Recognition of a DUF433 protein by an antibody Fv

The target is a DUF433 domain-containing protein from a Hyphomicrobiales bacterium: MRLKKPGRPAALPQIVSNPGVMGGMWVLQGTRVPADTVLAEVQAGTSEAEIHRSYPSLPPRSVEACLLWESLGRP

The starting binder is an antibody Fv: VH: EVQLVESGGGLIQPGGSLRLSCAASGLTSDYFIDSWVRQAPGKGLEWVSVLTYFGSTNYAGSVKGRFTISRDNSKNTLYLQMNSLRAEDTAVYYCARYFLLKFKDVWGQGTTVTVSS VL: DIQMTQSPSSLSASVGDRVTITCRASQSTEGYLNWYQQKPGKAPKLLIYATDKLGSGVPSRFSGSGSGTDFTLTISSLQPEDFATYYCQQFDWSLNITFGPGTKVDIK

Backbone model:
């Protein structure tokens, strides 16, 4: 299963760039939350639960997706 | 810093079971991915299994259904439960921890599993 | 699963030589392509991550390049401590991990 495809609620969310969304910034698909915003929260020590409270549009597993995107396969 | 030490290897007959342990020492606030990688005598590296900080897992096709990766956070220890062992599972088994956002890993020195009649 | 091949399977070279090792994935990788170095009796060491980025403490004589299915590790001036086996490795965010079969580098 490729990470770019939408999936069931337990699937990793996709991180996408479209010119009409946040000027082409990489965002969690279906949101206007940049992956870099999530990563900045992680580096500041914010817990996964607190990140989801601060950015309620984030689908489940968004923190994991951003970490993997940055650490293993940034396009 | 973080150090990993594998244990639990040994000689076992085909069809038997073993549980490998990988004790992590040292403190970290980093998110990480743990994995098991094996190397048969004279052969290359073969990935076996992965377990993320968040609990996600995956397995190599050759071990799926027979091996189970798990972690006990209270003991800071990664496990590989190996069931239905075969001769082709004979290898040195390494555990490795990859630190997300740091682009570095640490490896143990390996534990040897021999599956032979 | 993605299959990886490497070429050559082994080589011998003199200190100071430029060494090139290639890696081919059976399909285009969407995750990082990494290179590992392993010396006899030792655990592997991360050498190159994300195709072309040096791992921590890795000398600048190592470099990586490539895209799609074809990737290259280059050692610009081989040193005696570079005797090892080199593995390419794909590691992506879907948690698919595959090693190439390895290239053994012997130093004359």

The site is largely helical, with hydrophobic Leu67, Leu68 and Leu72 among polar Glu64, Glu70 and Ser71. CDR-H2 meets its charged end, at Glu48, Arg61 and Glu64, while CDR-H3 surrounds Ser71 and the light chain covers Leu68, Trp69 and Leu72. Binder residues are marked heavy or light, and unmarked residues belong to the target. Numbering runs sequentially along each chain, with no antibody scheme.

Every structure and binding effect described here is computed, not measured. Each variant is made from, and compared with, the best design so far, called the parent.

Consider heavy Tyr31Val + light Gly31Phe + light Phe91Leu. Predicted affinity falls far below the parent's. Heavy Tyr31 originally rests on Val42 and Leu67, light Gly31 grazes Leu72 and Gly73, and light Phe91 meets Leu72. The variant cannot be placed reliably on the target, so its contacts offer no explanation.

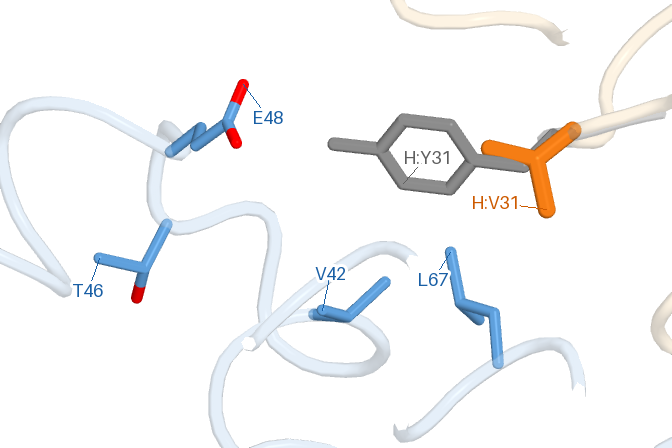
Heavy Tyr31Val near Val42 and Leu67, with the old side chain gray, the new one orange and target residues blue. These views use one predicted model apiece and draw its polar contacts as dashes; the text follows the consensus of the predictions, so the two can differ.

One would expect heavy Asp30Lys + light Trp93Met to bind more tightly than the parent. In CDR-L3, methionine keeps the tryptophan's contacts with Leu68 and Trp69 and adds Gly73, although heavy Thr52 loses its hydrogen bond to Glu64 and light Leu95 leaves Leu68. A flexible chain may fit better than a rigid ring. Heavy position 30 makes no lasting contact, but its charge reversal could also contribute. This variant becomes the parent.

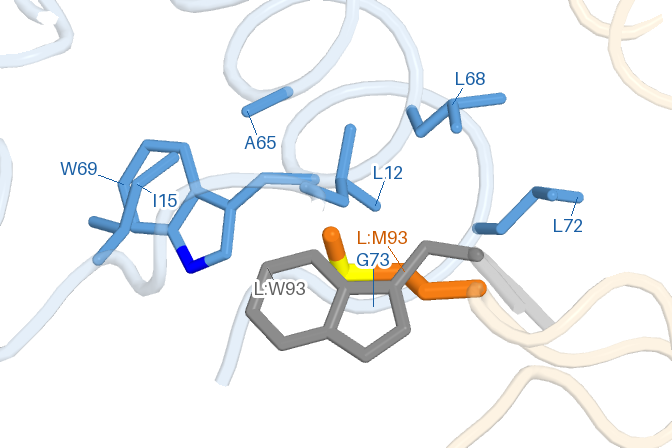
Light Trp93Met with Leu68, Trp69 and Gly73.

The heavy Phe99Asp + heavy Leu101Ile variant is predicted to bind more weakly. Heavy position 99 stays clear of the target. Heavy Leu101 lies against Leu67 and Glu70 and bonds through its backbone to Ser71, whereas isoleucine only brushes the surface. Heavy Tyr98 and heavy Leu100 also lose contacts with Ser71, suggesting that one or both replacements unsettle CDR-H3.

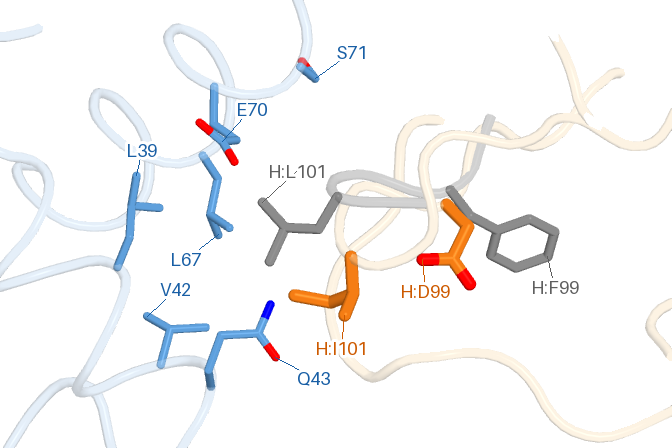
Heavy Leu101Ile and heavy Phe99Asp, with Leu67, Glu70 and Ser71.

Carrying heavy Tyr98Glu + light Glu30Tyr, the Fv is expected to be a weaker binder. Glutamate gives up both the heavy tyrosine's hydrogen bond to the Ser71 backbone and its packing against Leu72. Light Tyr30 reaches Pro75 and heavy Thr52 regains Glu64, apparently too little compensation.

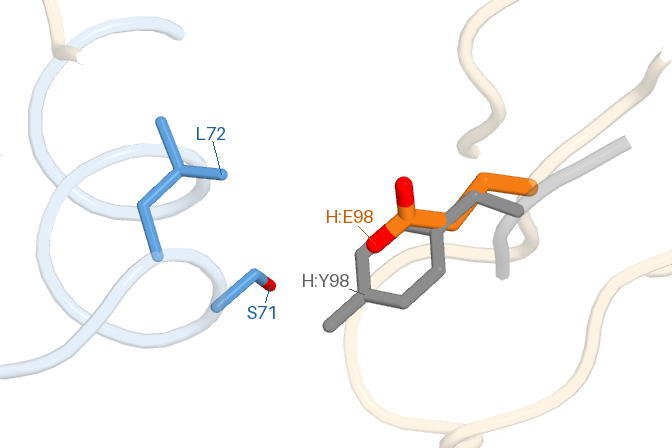
Heavy Tyr98Glu with Ser71 and Leu72.

For heavy Tyr31Met + heavy Ser56Thr + heavy Phe103Val, computed affinity is sharply down. Methionine retains Leu67 but not Val42. Threonine still bonds to Arg61 but loses the serine's bond to Glu64, perhaps because its methyl group reorients the hydroxyl. Valine preserves contact with Ser71. The three effects cannot be separated.

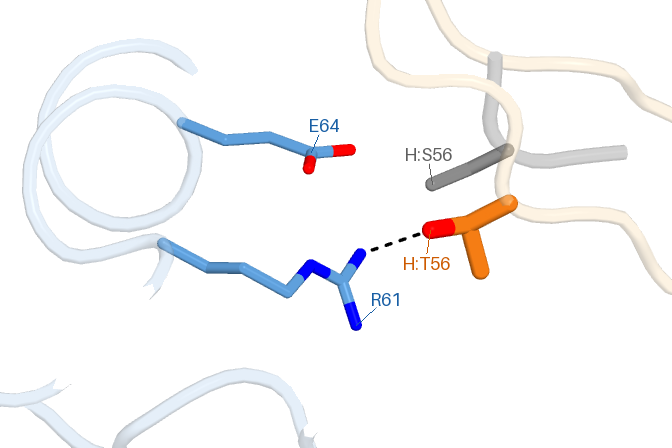
Heavy Ser56Thr with Arg61 and Glu64.

If heavy Phe54Asp + heavy Leu101Gln + light Phe91Trp is introduced, the prediction is severely impaired binding. The heavy Phe54 ring spans Glu48, Val63, Glu64 and Leu67. Aspartate forms a salt bridge with Arg61 but sits close to both glutamates, which probably repel it. Heavy Gln101 makes only glancing contact, light Trp91 spreads from Leu72 onto Leu68 and Ser71, and the binder shifts.

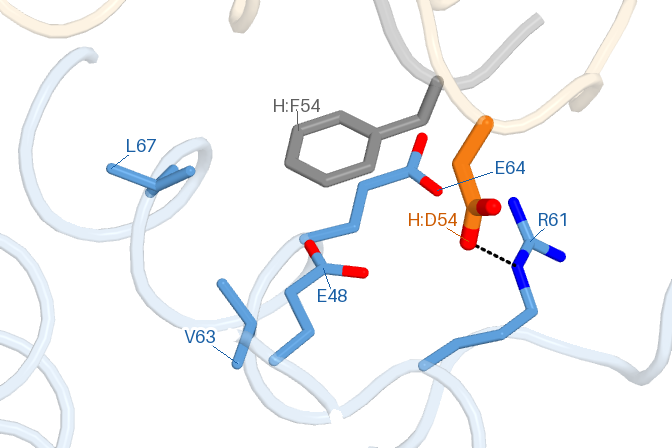
Heavy Phe54Asp with Glu48, Arg61 and Glu64.

Consider heavy Leu101Ile + light Tyr32Pro + light Asn96Thr. Modelled affinity is lowered. In CDR-L1, light Tyr32 bonds to the backbones of Glu70 and Leu72. Proline, with neither hydroxyl nor amide hydrogen, merely leans on Leu72. Heavy Ile101 retains Leu67, but CDR-H3 again loses bonds to Ser71. Light position 96 remains out of contact.

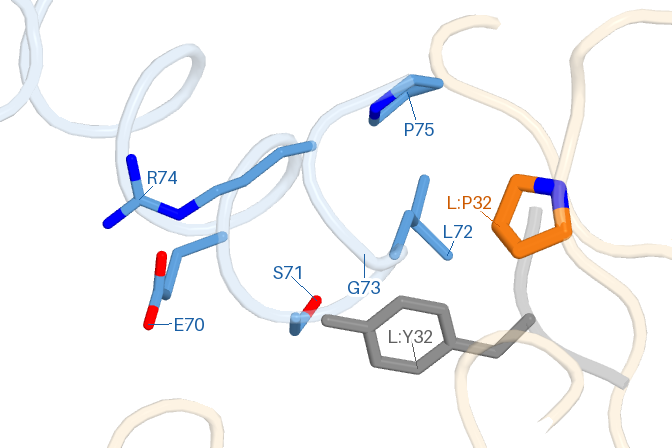
Light Tyr32Pro with Glu70, Ser71 and Leu72.

One would expect heavy Thr52Asn + heavy Thr57Ile + light Phe91Leu to bind more tightly. Heavy Thr52 scarcely reaches Glu64, while the longer asparagine hydrogen-bonds to it, a plausible source of the gain. Heavy Ile57 picks up Pro6. Light Leu91 keeps the contact with Leu72, so this replacement, also present in the first variant, is acceptable in this setting. All three pass into the new parent.

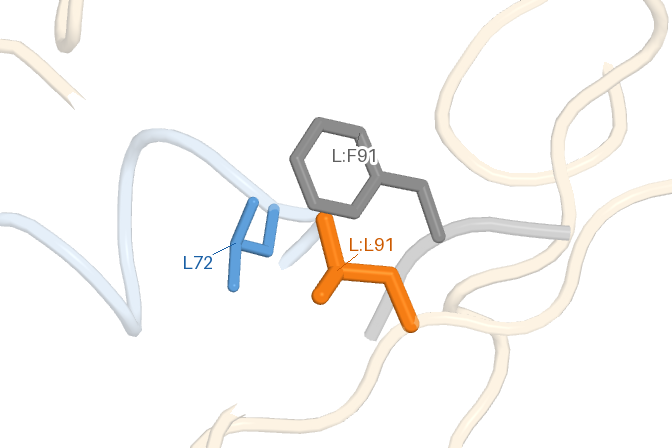
Light Phe91Leu with Leu72.

The light Glu30Asn + light Tyr32Arg variant is predicted to show stronger binding. Arginine lies along Leu72 and Gly73 as tyrosine does, and adds a hydrogen bond to the Gly73 backbone. Its aliphatic stem and polar tip seem suited to the end of a helix. Light position 30 stays peripheral, while heavy Tyr98, heavy Phe103 and light Leu95 gain packing against Ser71, Glu70 and Leu68, respectively. Both replacements are carried forward.

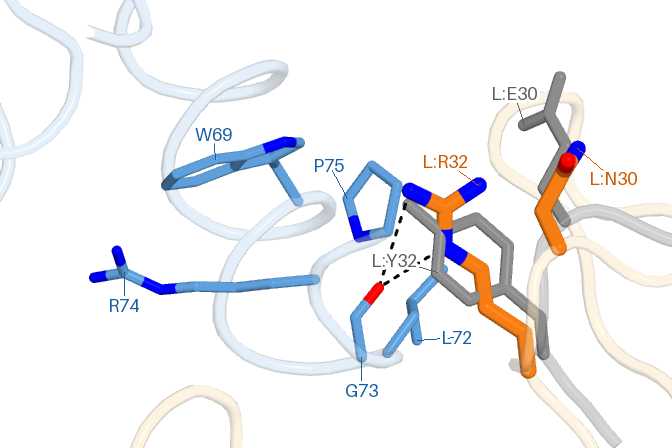
Light Tyr32Arg and light Glu30Asn, with Leu72, Gly73 and Pro75.

Carrying heavy Leu101Val + light Leu91Arg, the Fv is expected to be a much weaker binder. Valine loses the leucine's hold on Gln43, Leu67, Glu70 and Ser71. Light Arg91 keeps Leu72 and bonds to Ser71, but heavy Tyr98 releases that serine. Either the shortened side chain or a charge amid nonpolar packing could be responsible.

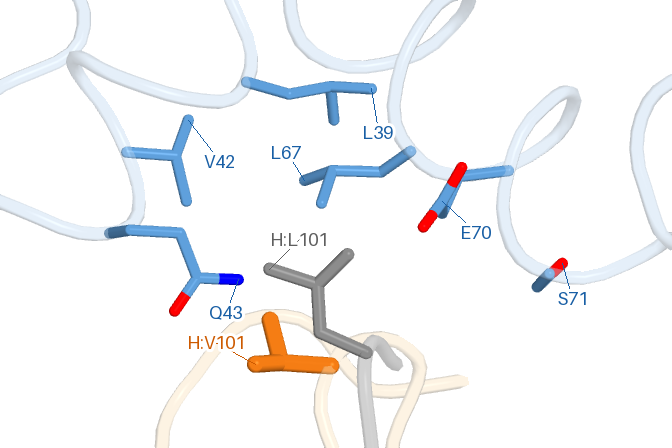
Heavy Leu101Val with Gln43, Leu67, Glu70 and Ser71.

For heavy Asn52Tyr + light Met93Ile, computed affinity drops steeply. Tyrosine trades the Glu64 hydrogen bond for contact with Leu68, and heavy Phe54 slips off Val63 and Leu67. Light Met93, by now nestled among Leu12, Ala65, Leu68 and Trp69, gives way to a shorter, branched residue that holds none of them.

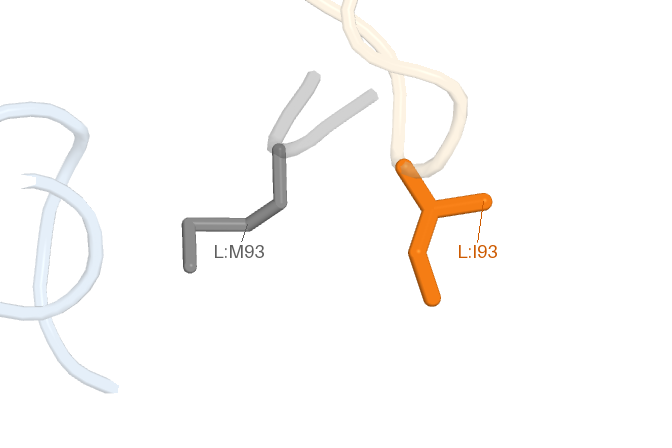
Light Met93Ile, with the parent binder overlaid on the variant's pose.

If heavy Asn52Arg + heavy Ser56Tyr + heavy Phe103His is introduced, the predicted verdict is a large impairment. In the parent, the two small CDR-H2 residues bond to Glu64, and heavy Phe103 covers Glu70 and Ser71. Crowding near Glu64 is conceivable, but the variant yields no trustworthy structure to support the idea.

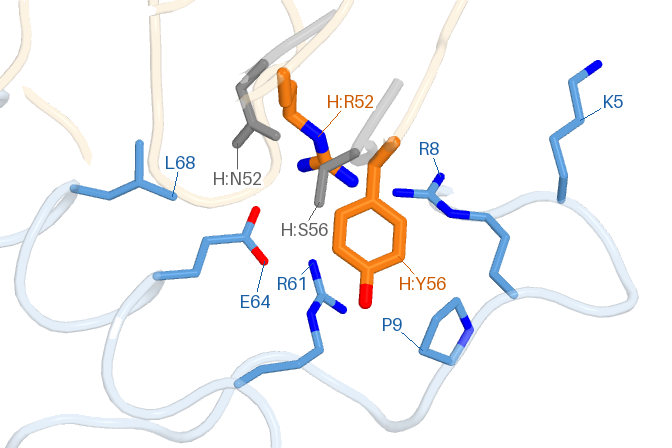
Heavy Ser56Tyr and heavy Asn52Arg, with Arg61, Glu64 and Leu68.

Consider heavy Phe54Tyr + heavy Leu100Gln + light Met93Tyr. Predicted affinity is lowered. Each new residue makes hydrogen bonds: heavy Tyr54 to Glu48, heavy Gln100 to Ser71 and the Leu67 backbone, and light Tyr93 to the Pro13 backbone. However, packing against Val63 and Trp69 is lost, and heavy Tyr98 leaves Ser71. Added polar bonds need not repay the contacts they displace.

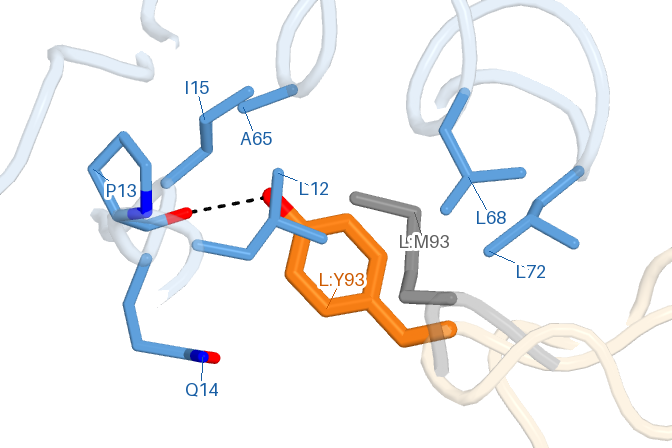
Light Met93Tyr with Leu12, Pro13, Ala65 and Leu68.

One would expect heavy Gly55Lys + heavy Ser56Asn to bind more weakly. Serine bridges Arg61 and Glu64, its hydroxyl able both to accept and to donate a hydrogen bond, whereas asparagine keeps only Glu64. Heavy position 55 has no stable contact either way, though losing glycine might strain the loop.

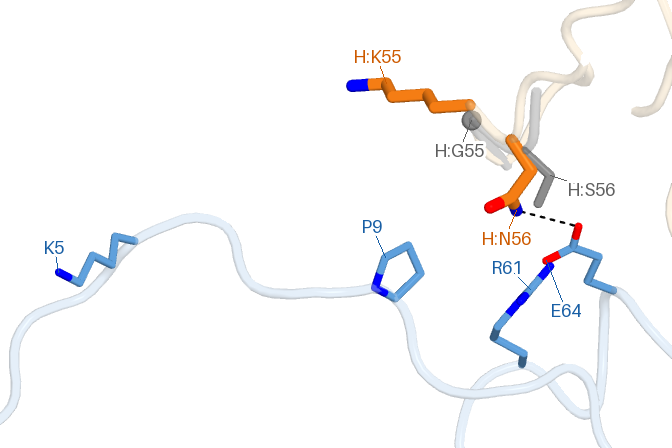
Heavy Ser56Asn and heavy Gly55Lys, with Arg61 and Glu64.

The heavy Tyr59Arg + heavy Leu100Phe variant is predicted to show weaker binding. Heavy position 59 stays off the target. Phenylalanine extends beyond the leucine's Ser71 contact to Leu67 and Leu68, but heavy Tyr98 and heavy Leu101 both lose their hydrogen bonds to Ser71. The larger ring may wedge CDR-H3 out of position.

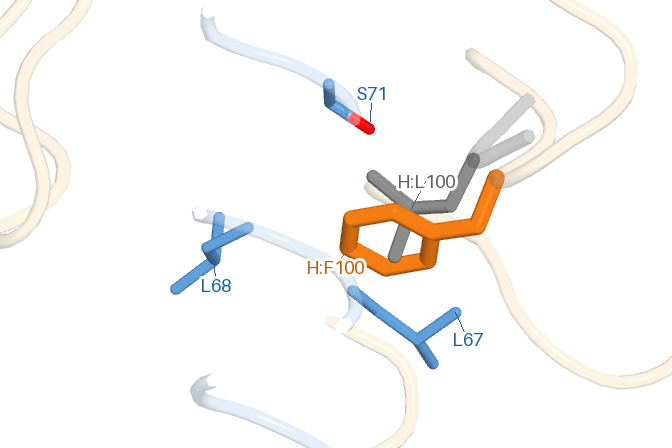
Heavy Leu100Phe with Leu67, Leu68 and Ser71.

Carrying heavy Phe54Tyr + light Asp92Glu, the Fv is expected to be a weaker binder. Tyrosine again gains a bond to Glu48 and forfeits Val63, while either acid at light position 92 only skims Leu72. The added hydroxyl is the likelier cause, although it is not tested alone.

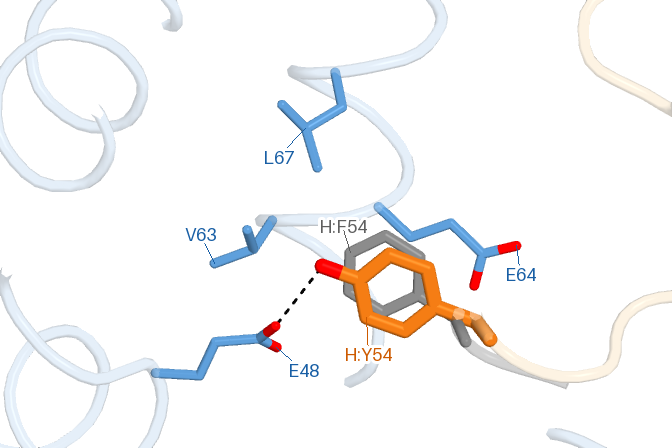
Heavy Phe54Tyr with Glu48, Val63, Glu64 and Leu67.

For heavy Asn52Lys + heavy Gly55Gln, computed affinity is far lower. Lysine loses the asparagine's bond to Glu64 and lies near Arg61, where repulsion is likely. Heavy Ser56 also releases Glu64 and heavy Phe54 leaves Val63, while glutamine gains a contact with Leu3.

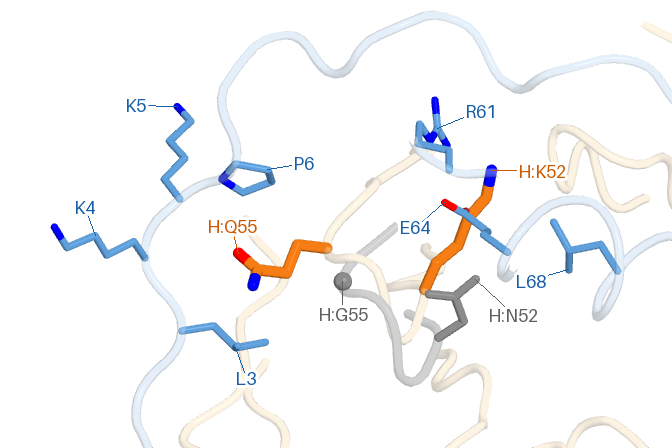
Heavy Asn52Lys and heavy Gly55Gln, with Leu3, Arg61 and Glu64.

The best design combines heavy Asp30Lys + heavy Thr52Asn + heavy Thr57Ile with light Glu30Asn + light Tyr32Arg + light Phe91Leu + light Trp93Met. Its interface is modelled with confidence, and it is predicted to bind far better than the starting Fv.

Its sequence is: VH: EVQLVESGGGLIQPGGSLRLSCAASGLTSKYFIDSWVRQAPGKGLEWVSVLNYFGSINYAGSVKGRFTISRDNSKNTLYLQMNSLRAEDTAVYYCARYFLLKFKDVWGQGTTVTVSS VL: DIQMTQSPSSLSASVGDRVTITCRASQSTNGRLNWYQQKPGKAPKLLIYATDKLGSGVPSRFSGSGSGTDFTLTISSLQPEDFATYYCQQLDMSLNITFGPGTKVDIK

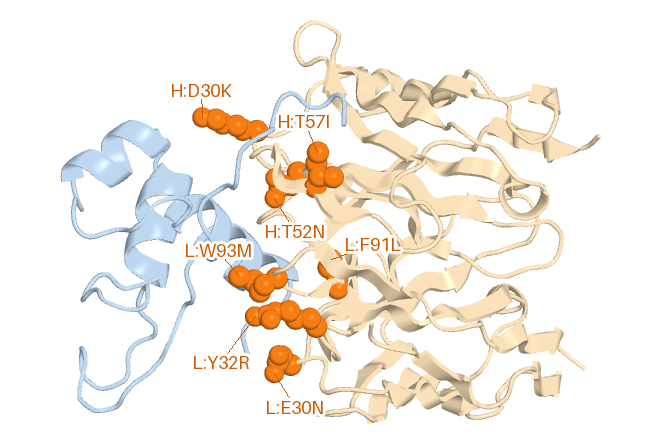
The final complex, with the target pale blue, the binder pale orange and side chains that differ from the start as orange spheres.

Because the replacements come in groups, the preference at each position is an inference. At the charged end of the site, the predictions favor small, neutral hydrogen-bonding residues, heavy Asn52 for Glu64 and heavy Ser56 for both Arg61 and Glu64, beside the plain aromatic ring of heavy Phe54. Around Ser71 they favor the original CDR-H3, with hydrogen bonds from heavy Tyr98 and the heavy Leu101 backbone and packing from heavy Leu100 and heavy Phe103. They also retain aromatic heavy Tyr31 against Val42 and Leu67. Over the remaining leucines they favor flexible or aliphatic side chains, with light Met93, light Leu95 and heavy Ile33 at Leu68 and light Leu91 at Leu72, while a long donor, light Arg32, reaches the Gly73 backbone.

The predictions disfavor charge or added bulk at heavy positions 52, 54 and 56, exchanging heavy Leu101 for isoleucine, valine or glutamine, proline at light position 32, and new contacts gained at the expense of the CDR-H3 hydrogen bonds to Ser71.